# Shaping a nanobody against a DUF4327 family protein

An exposed tryptophan, with a lysine right beside it, marks a mostly helical site on the target, a DUF4327 family protein from an unclassified Acaryochloris. The binder is a nanobody. All structures and binding outcomes here are computer predictions, not measurements.

Target sequence: MPQSVLHPMGKLQRQVQSLVNSHKLKPTDSLWKVGLLFPDRWSYWKQELLDFEFSMQDPIQSFLDVETWEED

Starting nanobody: QVQLQESGGGLVQAGGSLRLSCAGSGRTFSNAIVAWFRQAPGKEREFVSSILFSDGLTVYRDSVKGRFTIARDNAANAVYLQMNSLKPEDTAVYYCAADLLDSVGWYWGQGTQVTVSS

A model of the two together, with the target as the first chain:
Amino acid sequence: MPQSVLHPMGKLQRQVQSLVNSHKLKPTDSLWKVGLLFPDRWSYWKQELLDFEFSMQDPIQSFLDVETWEED
Amino acid sequence: QVQLQESGGGLVQAGGSLRLSCAGSGRTFSNAIVAWFRQAPGKEREFVSSILFSDGLTVYRDSVKGRFTIARDNAANAVYLQMNSLKPEDTAVYYCAADLLDSVGWYWGQGTQVTVSS
């Protein structure tokens, strides 16, 4: 499998993409809105997103546009 | 920082209703996700319901849909959980939690006991 598919952020990315495709989220929504839909693990995901230098005010599309996940 | 105070818990017969309140102080909920979680003795804490204050969007655990309603009161900086048709399975300590835009984790209240007797 591609490395990005196995990365934890890649897993979140696929889940968020699915919610956008089903119109439960908009690409223009704040990334923070993901926390409403994933409350049980949101503290973990929020910390990971911040560690990858996302802002909670970033549009969801900017997260979805990442093509590969690498730890630098 | 934000401090959360739950209230409204108690003992109720099955089929009855309770209304829980969560008041925030120190910071406004205007940019918060506020959620209710619950934990029964010997069990893991579980999500019940949440609301995004900015637009009022709500999410419910499947087992409480149609019975519980979460609501916000921006002026009071508070969140309410109306619990109807209560079942013994709903017995737990209920916790209010808030995730602020700039926080890393949830801020937690102290919890309020809900006991539903058959």
């Amino acid at each position: 499998m591609p490395q990005s598919v196995l990365h934890p952020m890649g897993k979140l990315q696929r889940q968020v993409q699915s919610l956008v495709n089903s119109h439960k989220l908009k690409p223009t929504d704040s990334l923070w809105k993901v926390g409403l839909l994933f409350p049980d693990r949101w503290s973990y995901w929020k910390q990971e997103l911040l560690d990858f230098e996302f802002s909670m005010q970033d549009p969801i599309q900017s997260f979805l546009d990442v093509e590969t996940w690498e730890e630098d | 920082q934000v401090q959360l105070q739950e209230s409204g818990g108690g003992l109720v017969q099955a089929g009855g209703s309770l209304r829980l309140s969560c008041a925030g102080s120190g910071r406004t909920f205007s940019n918060a996700i506020v959620a209710w979680f619950r934990q029964a003795p010997g069990k893991e804490r579980e999500f019940v319901s949440s609301i995004l204050f900015s637009d009022g969007l709500t999410v419910y655990r499947d087992s409480v849909k149609g019975r519980f309603t979460i609501a916000r009161d921006n002026a009071a900086n508070a969140v309410y959980l109306q619990m109807n048709s209560l079942k013994p399975e709903d017995t737990a300590v209920y916790y209010c939690a808030a995730d602020l835009l700039d926080s890393v984790g949830w801020y937690w209240g102290q919890g309020t006991q809900v006991t539903v007797s058959s």

Numbering runs sequentially along each chain and follows no antibody scheme. At the start, the binder's CDR1 and CDR2 loops cover that tryptophan, Trp32, along with target Lys33 and Leu36, while CDR3 reaches target Trp42 and Lys46. Each step is compared with the parent sequence, meaning the best design so far.

## 1. Ser50→Asn

Is the Ser50→Asn variant predicted to bind more strongly? Yes, it appears to, and it becomes the parent sequence.

In CDR2, serine only grazes target Leu36. The longer asparagine rests against it and hydrogen-bonds to its backbone. That bond probably outweighs the losses nearby, including the salt bridge from binder Asp55 to target Lys33.

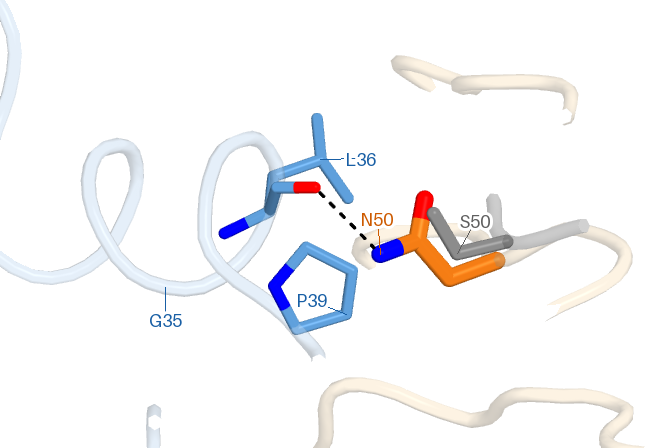
Ser50→Asn near target Gly35, Leu36 and Pro39, with the old side chain gray, the new one orange and target residues blue. Here and below, any dashes link polar atoms that lie close in one sampled model; the text goes by what most predictions agree on, which may be fewer bonds.

## 2. Leu52→Tyr, Leu100→Ile and Leu101→Asn

If I introduce Leu52→Tyr, Leu100→Ile and Leu101→Asn, does predicted binding go down? Yes, it drops, so the parent sequence stays.

Tyr52 in CDR2 reaches beyond target Trp32 to Lys33 and Leu36. In CDR3, however, position 100 loses its backbone hydrogen bond to target Lys46, and position 101 stops packing against target Trp32 and Met56. These losses may outweigh the gains, though no single swap can be blamed.

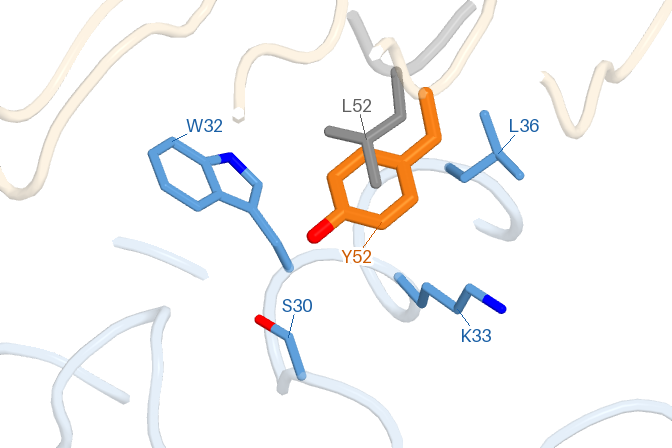
Leu52→Tyr beside target Trp32, Lys33 and Leu36.

## 3. Ile33→Val

Could Ile33→Val give the binder a tighter hold? No, the modelled hold is looser, and isoleucine stays.

This CDR1 residue still meets target Trp32 but trades Gly35 for Leu36. Binder Asp99 and Trp106 both stop packing against target Trp42, suggesting that the smaller valine changes how neighboring CDR3 sits.

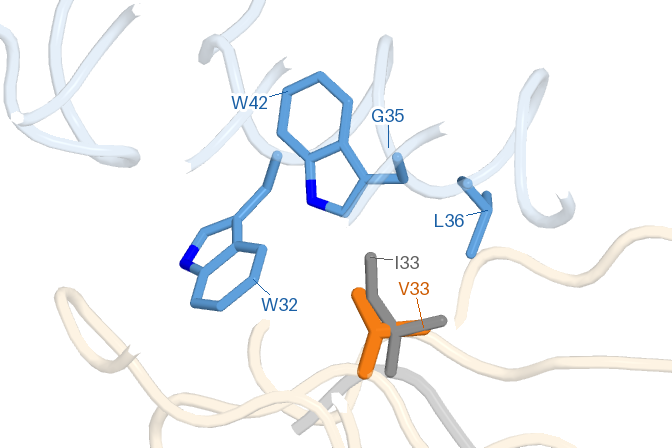
Ile33→Val among target Trp32, Gly35, Leu36 and Trp42.

## 4. Leu57→Glu, Leu100→Gln and Ser103→Asp

How do Leu57→Glu, Leu100→Gln and Ser103→Asp rate together? They most likely benefit predicted binding, and all three enter the parent sequence.

Glu57 in CDR2 keeps leucine's contacts with target Lys33 and Leu36 and adds a salt bridge to that lysine, which binder Asp55 also pairs with again. Positions 100 and 103 keep their backbone hydrogen bonds to target Lys46. Charge pairing is a plausible contributor, but this step cannot separate the swaps.

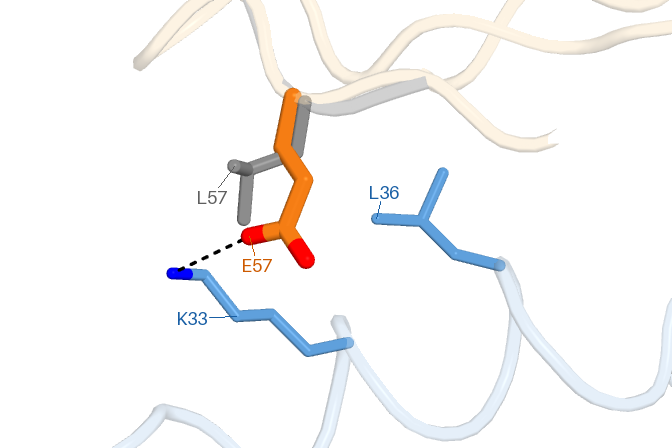
Leu57→Glu beside target Lys33 and Leu36.

## 5. Asp99→Phe

What does Asp99→Phe do to predicted affinity? It lowers it sharply, and the swap is dropped.

Asp99 in CDR3 hydrogen-bonds to target Trp32 and Trp42 and forms a salt bridge with Lys46. The variant cannot be placed reliably on the target, so its contacts are unknown. A bulky ring with no charge or hydrogen-bonding group probably suits this spot poorly.

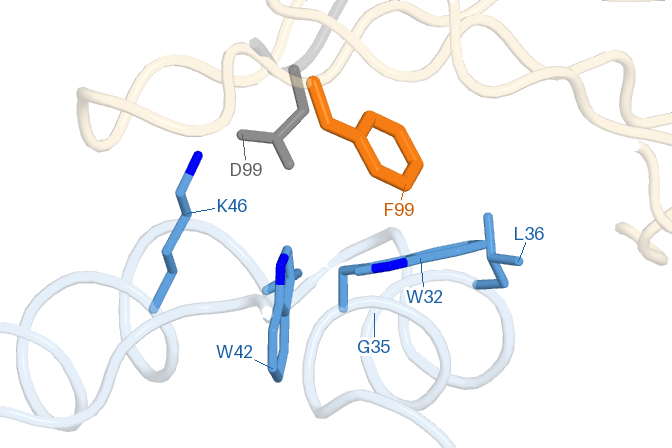
Asp99→Phe among target Trp32, Trp42 and Lys46.

## 6. Asp99→Gln

Is the Asp99→Gln variant predicted to bind more strongly? No, it appears comparable, and aspartate stays.

Glutamine gives up the salt bridge but hydrogen-bonds to target Trp42, Ser43 and Lys46 while leaning on Trp32. In this parent sequence, the new polar network seems to compensate for the missing charge.

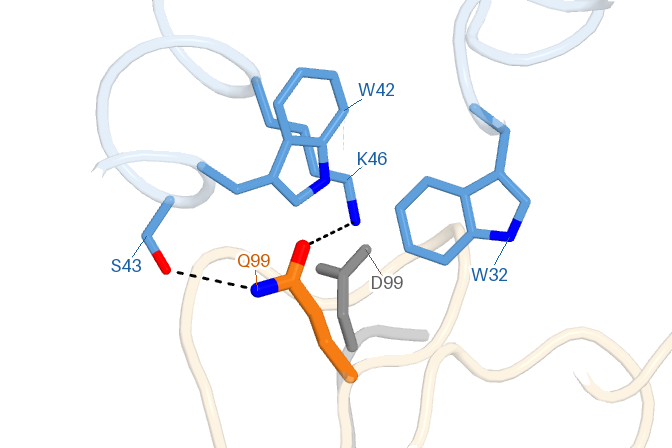
Asp99→Gln with target Trp32, Trp42, Ser43 and Lys46.

## 7. Glu57→Gln

If I introduce Glu57→Gln, does computed binding go down? No, it holds steady, and the parent sequence is unchanged.

Glutamine still lies against target Leu36 but loses both the packing and the salt bridge with Lys33. The negative charge at binder position 57 therefore looks dispensable.

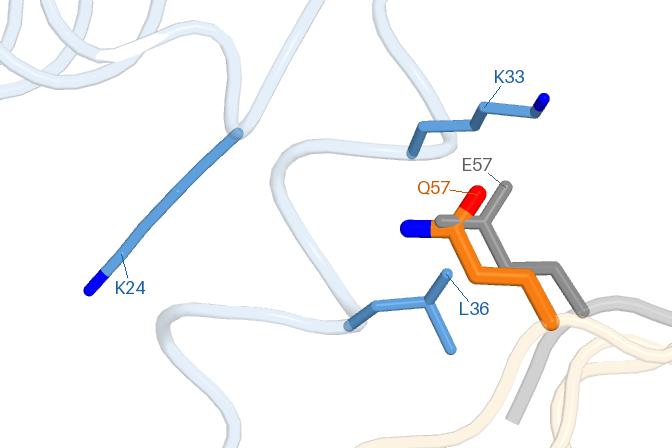
Glu57→Gln near target Lys24, Lys33 and Leu36.

## 8. Gln100→Pro

Could Gln100→Pro tighten the binder's hold? No, the predicted hold is far looser, so glutamine remains.

The backbone hydrogen bond to target Lys46 survives, and only the packing of binder Asp99 against target Trp42 disappears. That hardly explains so large a drop. Proline's rigid ring may strain the CDR3 backbone.

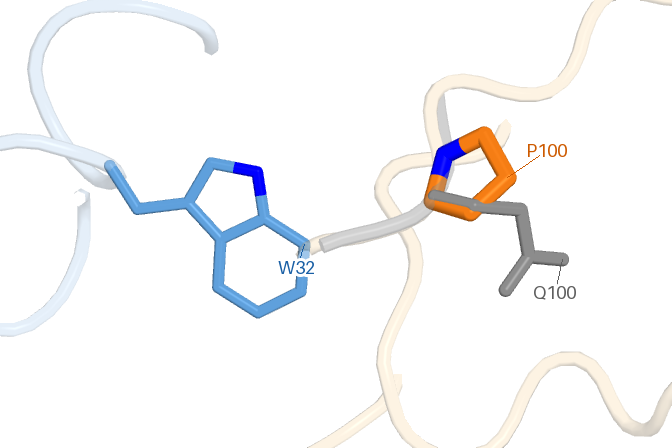
Gln100→Pro beside target Trp32.

## 9. Glu57→Ser

How does Glu57→Ser rate as a change to predicted binding? It is most likely neutral, and glutamate stays.

Serine replaces the salt bridge to target Lys33 with a hydrogen bond and no longer packs against Lys33 or Leu36. Even a small polar residue seems sufficient here.

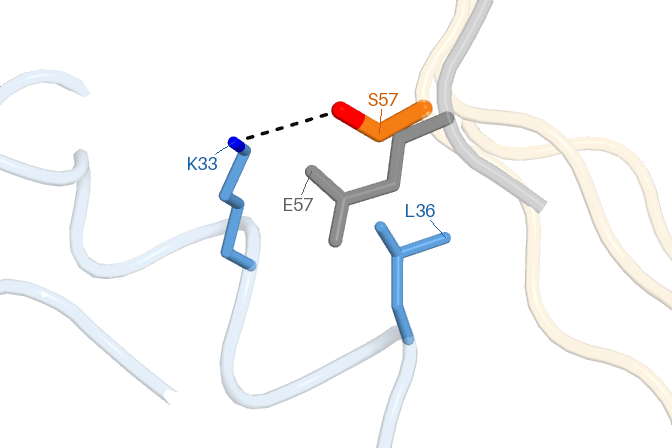
Glu57→Ser beside target Lys33 and Leu36.

## 10. Gln100→Phe

What does Gln100→Phe do to expected affinity? It leaves it about the same, and the swap is not kept.

Both residues hydrogen-bond to target Lys46 through the backbone, which may be why such different side chains serve equally well.

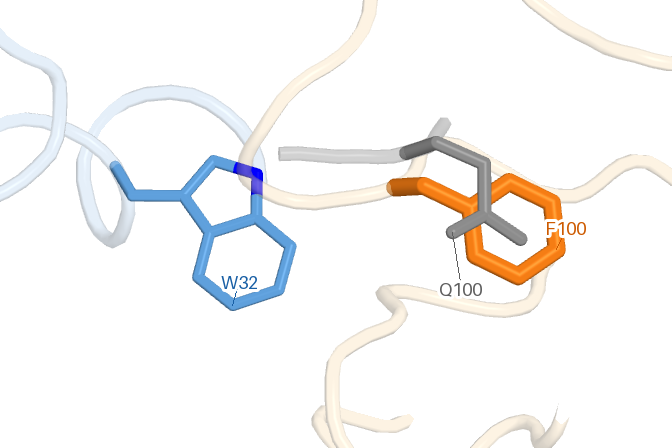
Gln100→Phe beside target Trp32.

## 11. Asp103→Ser

Is the Asp103→Ser variant predicted to bind more strongly? Yes, and this return to the starting residue joins the parent sequence.

Either CDR3 residue makes a backbone hydrogen bond to target Lys46, and binder Asp99 actually loses its bond to target Trp32, so the contacts do not explain the gain. The result suggests that step 4 succeeds despite its swap at position 103.

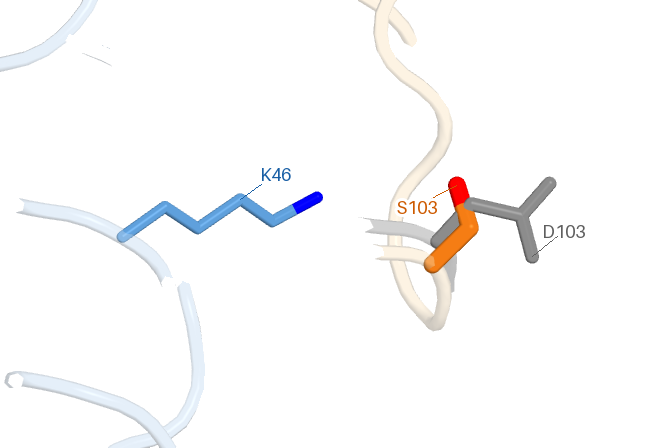
Asp103→Ser beside target Lys46.

## 12. Asn50→Val, Ile51→Thr and Asp99→Trp

If I introduce Asn50→Val, Ile51→Thr and Asp99→Trp, does predicted binding go down? Yes, it drops steeply, and none is kept.

No dependable model of the complex emerges. Valine cannot make the side-chain hydrogen bond that binder Asn50 offers target Leu36, and tryptophan cannot form a salt bridge with target Lys46. Binder Ile51 only brushes Leu36 in the parent sequence. The outcome echoes step 5, though any of these swaps could contribute.

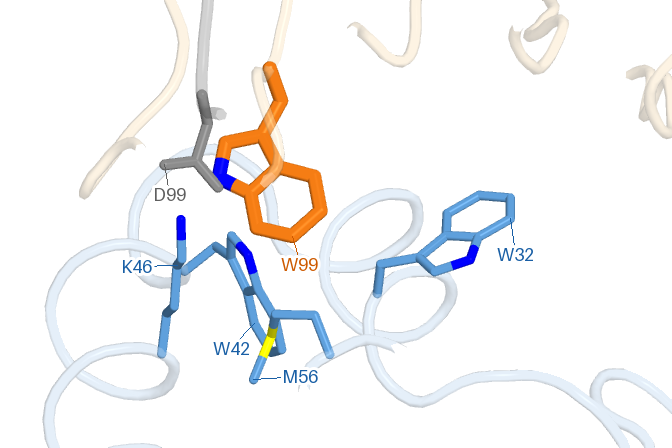
Asp99→Trp among target Trp32, Trp42, Lys46 and Met56.

## 13. Ile33→Ser, Leu101→Tyr and Val104→His

Could Ile33→Ser, Leu101→Tyr and Val104→His give a tighter hold? No, the computed hold is much looser, and the parent sequence stands.

Before the swaps, binder Ile33 covers target Trp32, Gly35 and Leu36, binder Leu101 meets target Trp32, Met56 and Gln57, and binder Val104 touches target Gln47. The variant has no trustworthy placement. Replacing these aliphatic side chains together probably spoils the fit, but their shares are unknown.

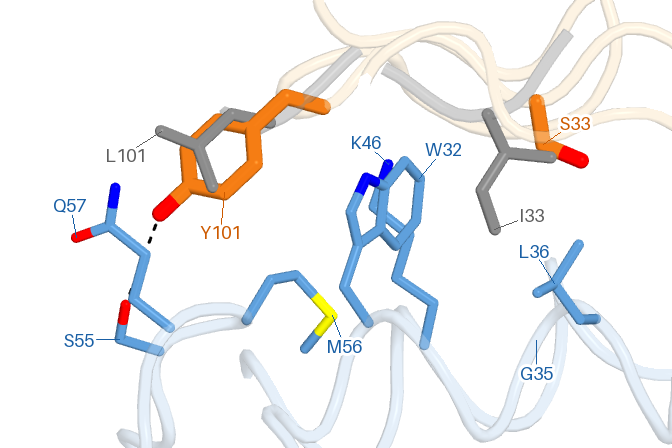
Leu101→Tyr and Ile33→Ser around target Trp32, Leu36, Met56 and Gln57.

## 14. Gly105→Tyr

How does Gly105→Tyr rate? It is most likely very harmful to predicted binding, so glycine stays.

This CDR3 glycine skims target Ser43, whereas tyrosine finds no lasting partner. Binder Leu52 and Asp55 lose their contacts with target Lys33, and binder Leu101 loses target Gln57. Such scattered losses suggest that the loop needs glycine's small size or flexibility.

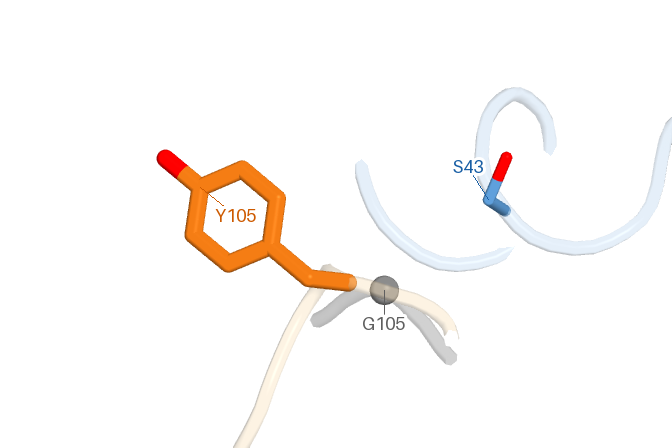
Gly105→Tyr beside target Ser43.

## 15. Glu57→Leu

What does Glu57→Leu do to modelled affinity? It lowers it greatly, and glutamate remains.

Leucine still touches target Lys33 and Leu36, but the lysine loses its salt bridges to both binder positions 55 and 57, and nearby packing thins. Since glutamine and serine are tolerated in an earlier parent sequence, lost polarity is a likelier cause than lost charge alone.

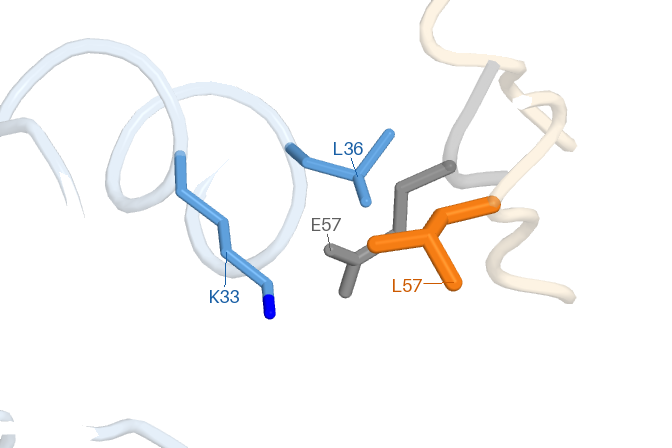
Glu57→Leu beside target Lys33 and Leu36.

## 16. Leu101→Glu

Is the Leu101→Glu variant predicted to bind more strongly? No, it looks comparable, and leucine stays.

Glutamate keeps contact with target Trp32 but gives up Met56, Gln57 and the backbone hydrogen bond to Lys46. Binder Ile33 gains packing against target Trp42, which may offset those losses.

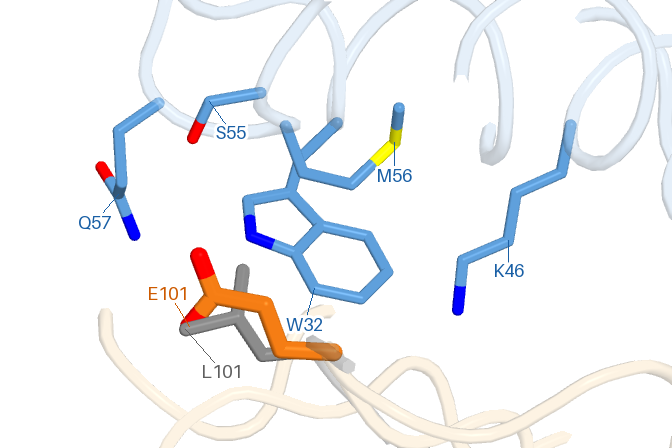
Leu101→Glu among target Trp32, Lys46, Met56 and Gln57.

## 17. Asp99→Gln alongside Ser103

If I introduce Asp99→Gln now that the binder carries Ser103, does predicted binding go down? Yes, it drops, and aspartate is retained.

As in step 6, glutamine loses the salt bridge and hydrogen-bonds to target Trp42, Ser43 and Lys46. This time binder Trp106 also loses its packing against target Trp42, which may tip the balance. A swap that is neutral in one parent sequence can be costly in another.

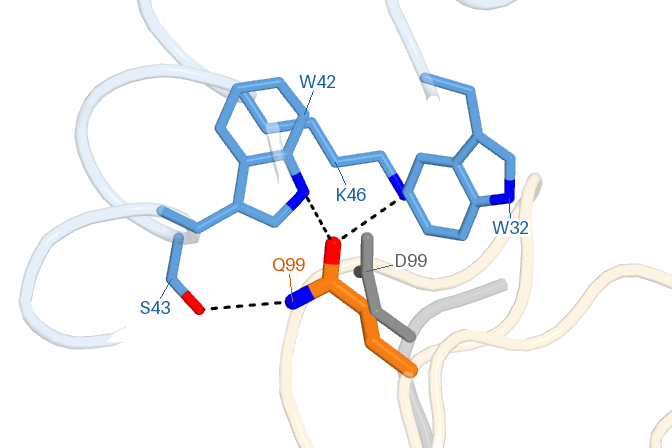
Asp99→Gln with target Trp32, Trp42, Ser43 and Lys46.

## What this target wants from a binder

The best design comes from step 11 and carries Ser50→Asn, Leu57→Glu and Leu100→Gln. Its predicted binding is far better than the starting nanobody's, and its interface is modelled with confidence.

Final nanobody: QVQLQESGGGLVQAGGSLRLSCAGSGRTFSNAIVAWFRQAPGKEREFVSNILFSDGETVYRDSVKGRFTIARDNAANAVYLQMNSLKPEDTAVYYCAADQLDSVGWYWGQGTQVTVSS

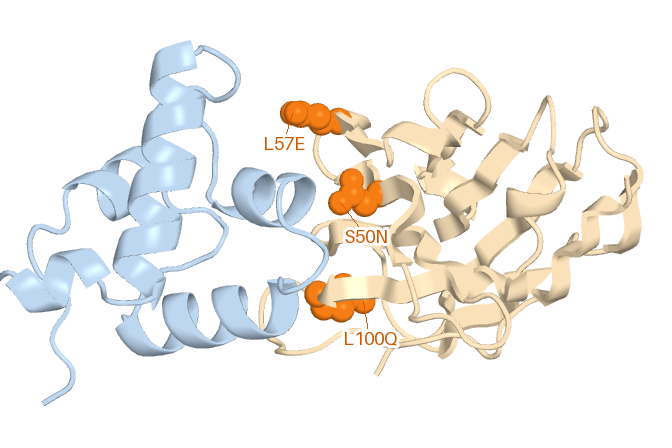
The final complex, with the target pale blue, the binder pale orange and side chains that differ from the start as orange spheres.

In CDR3, the predictions favor aspartate at position 99, bonded to target Trp42 and Lys46, with glutamine matching it in only one setting. Binder positions 100, 101 and 103 hold the same lysine through backbone hydrogen bonds. Position 100 accepts glutamine or phenylalanine, 101 accepts leucine or glutamate, and 103 does better with serine than aspartate.

In CDR1 and CDR2, they favor isoleucine at 33 against target Trp32, asparagine at 50 to reach the backbone of target Leu36, and a polar residue at 57 near target Lys33. Binder Leu52 and Asp55 complete the contacts around that lysine.

The predictions argue against a large aromatic residue at binder position 99, proline at 100, tyrosine in place of Gly105, leucine at 57 and a smaller side chain at 33.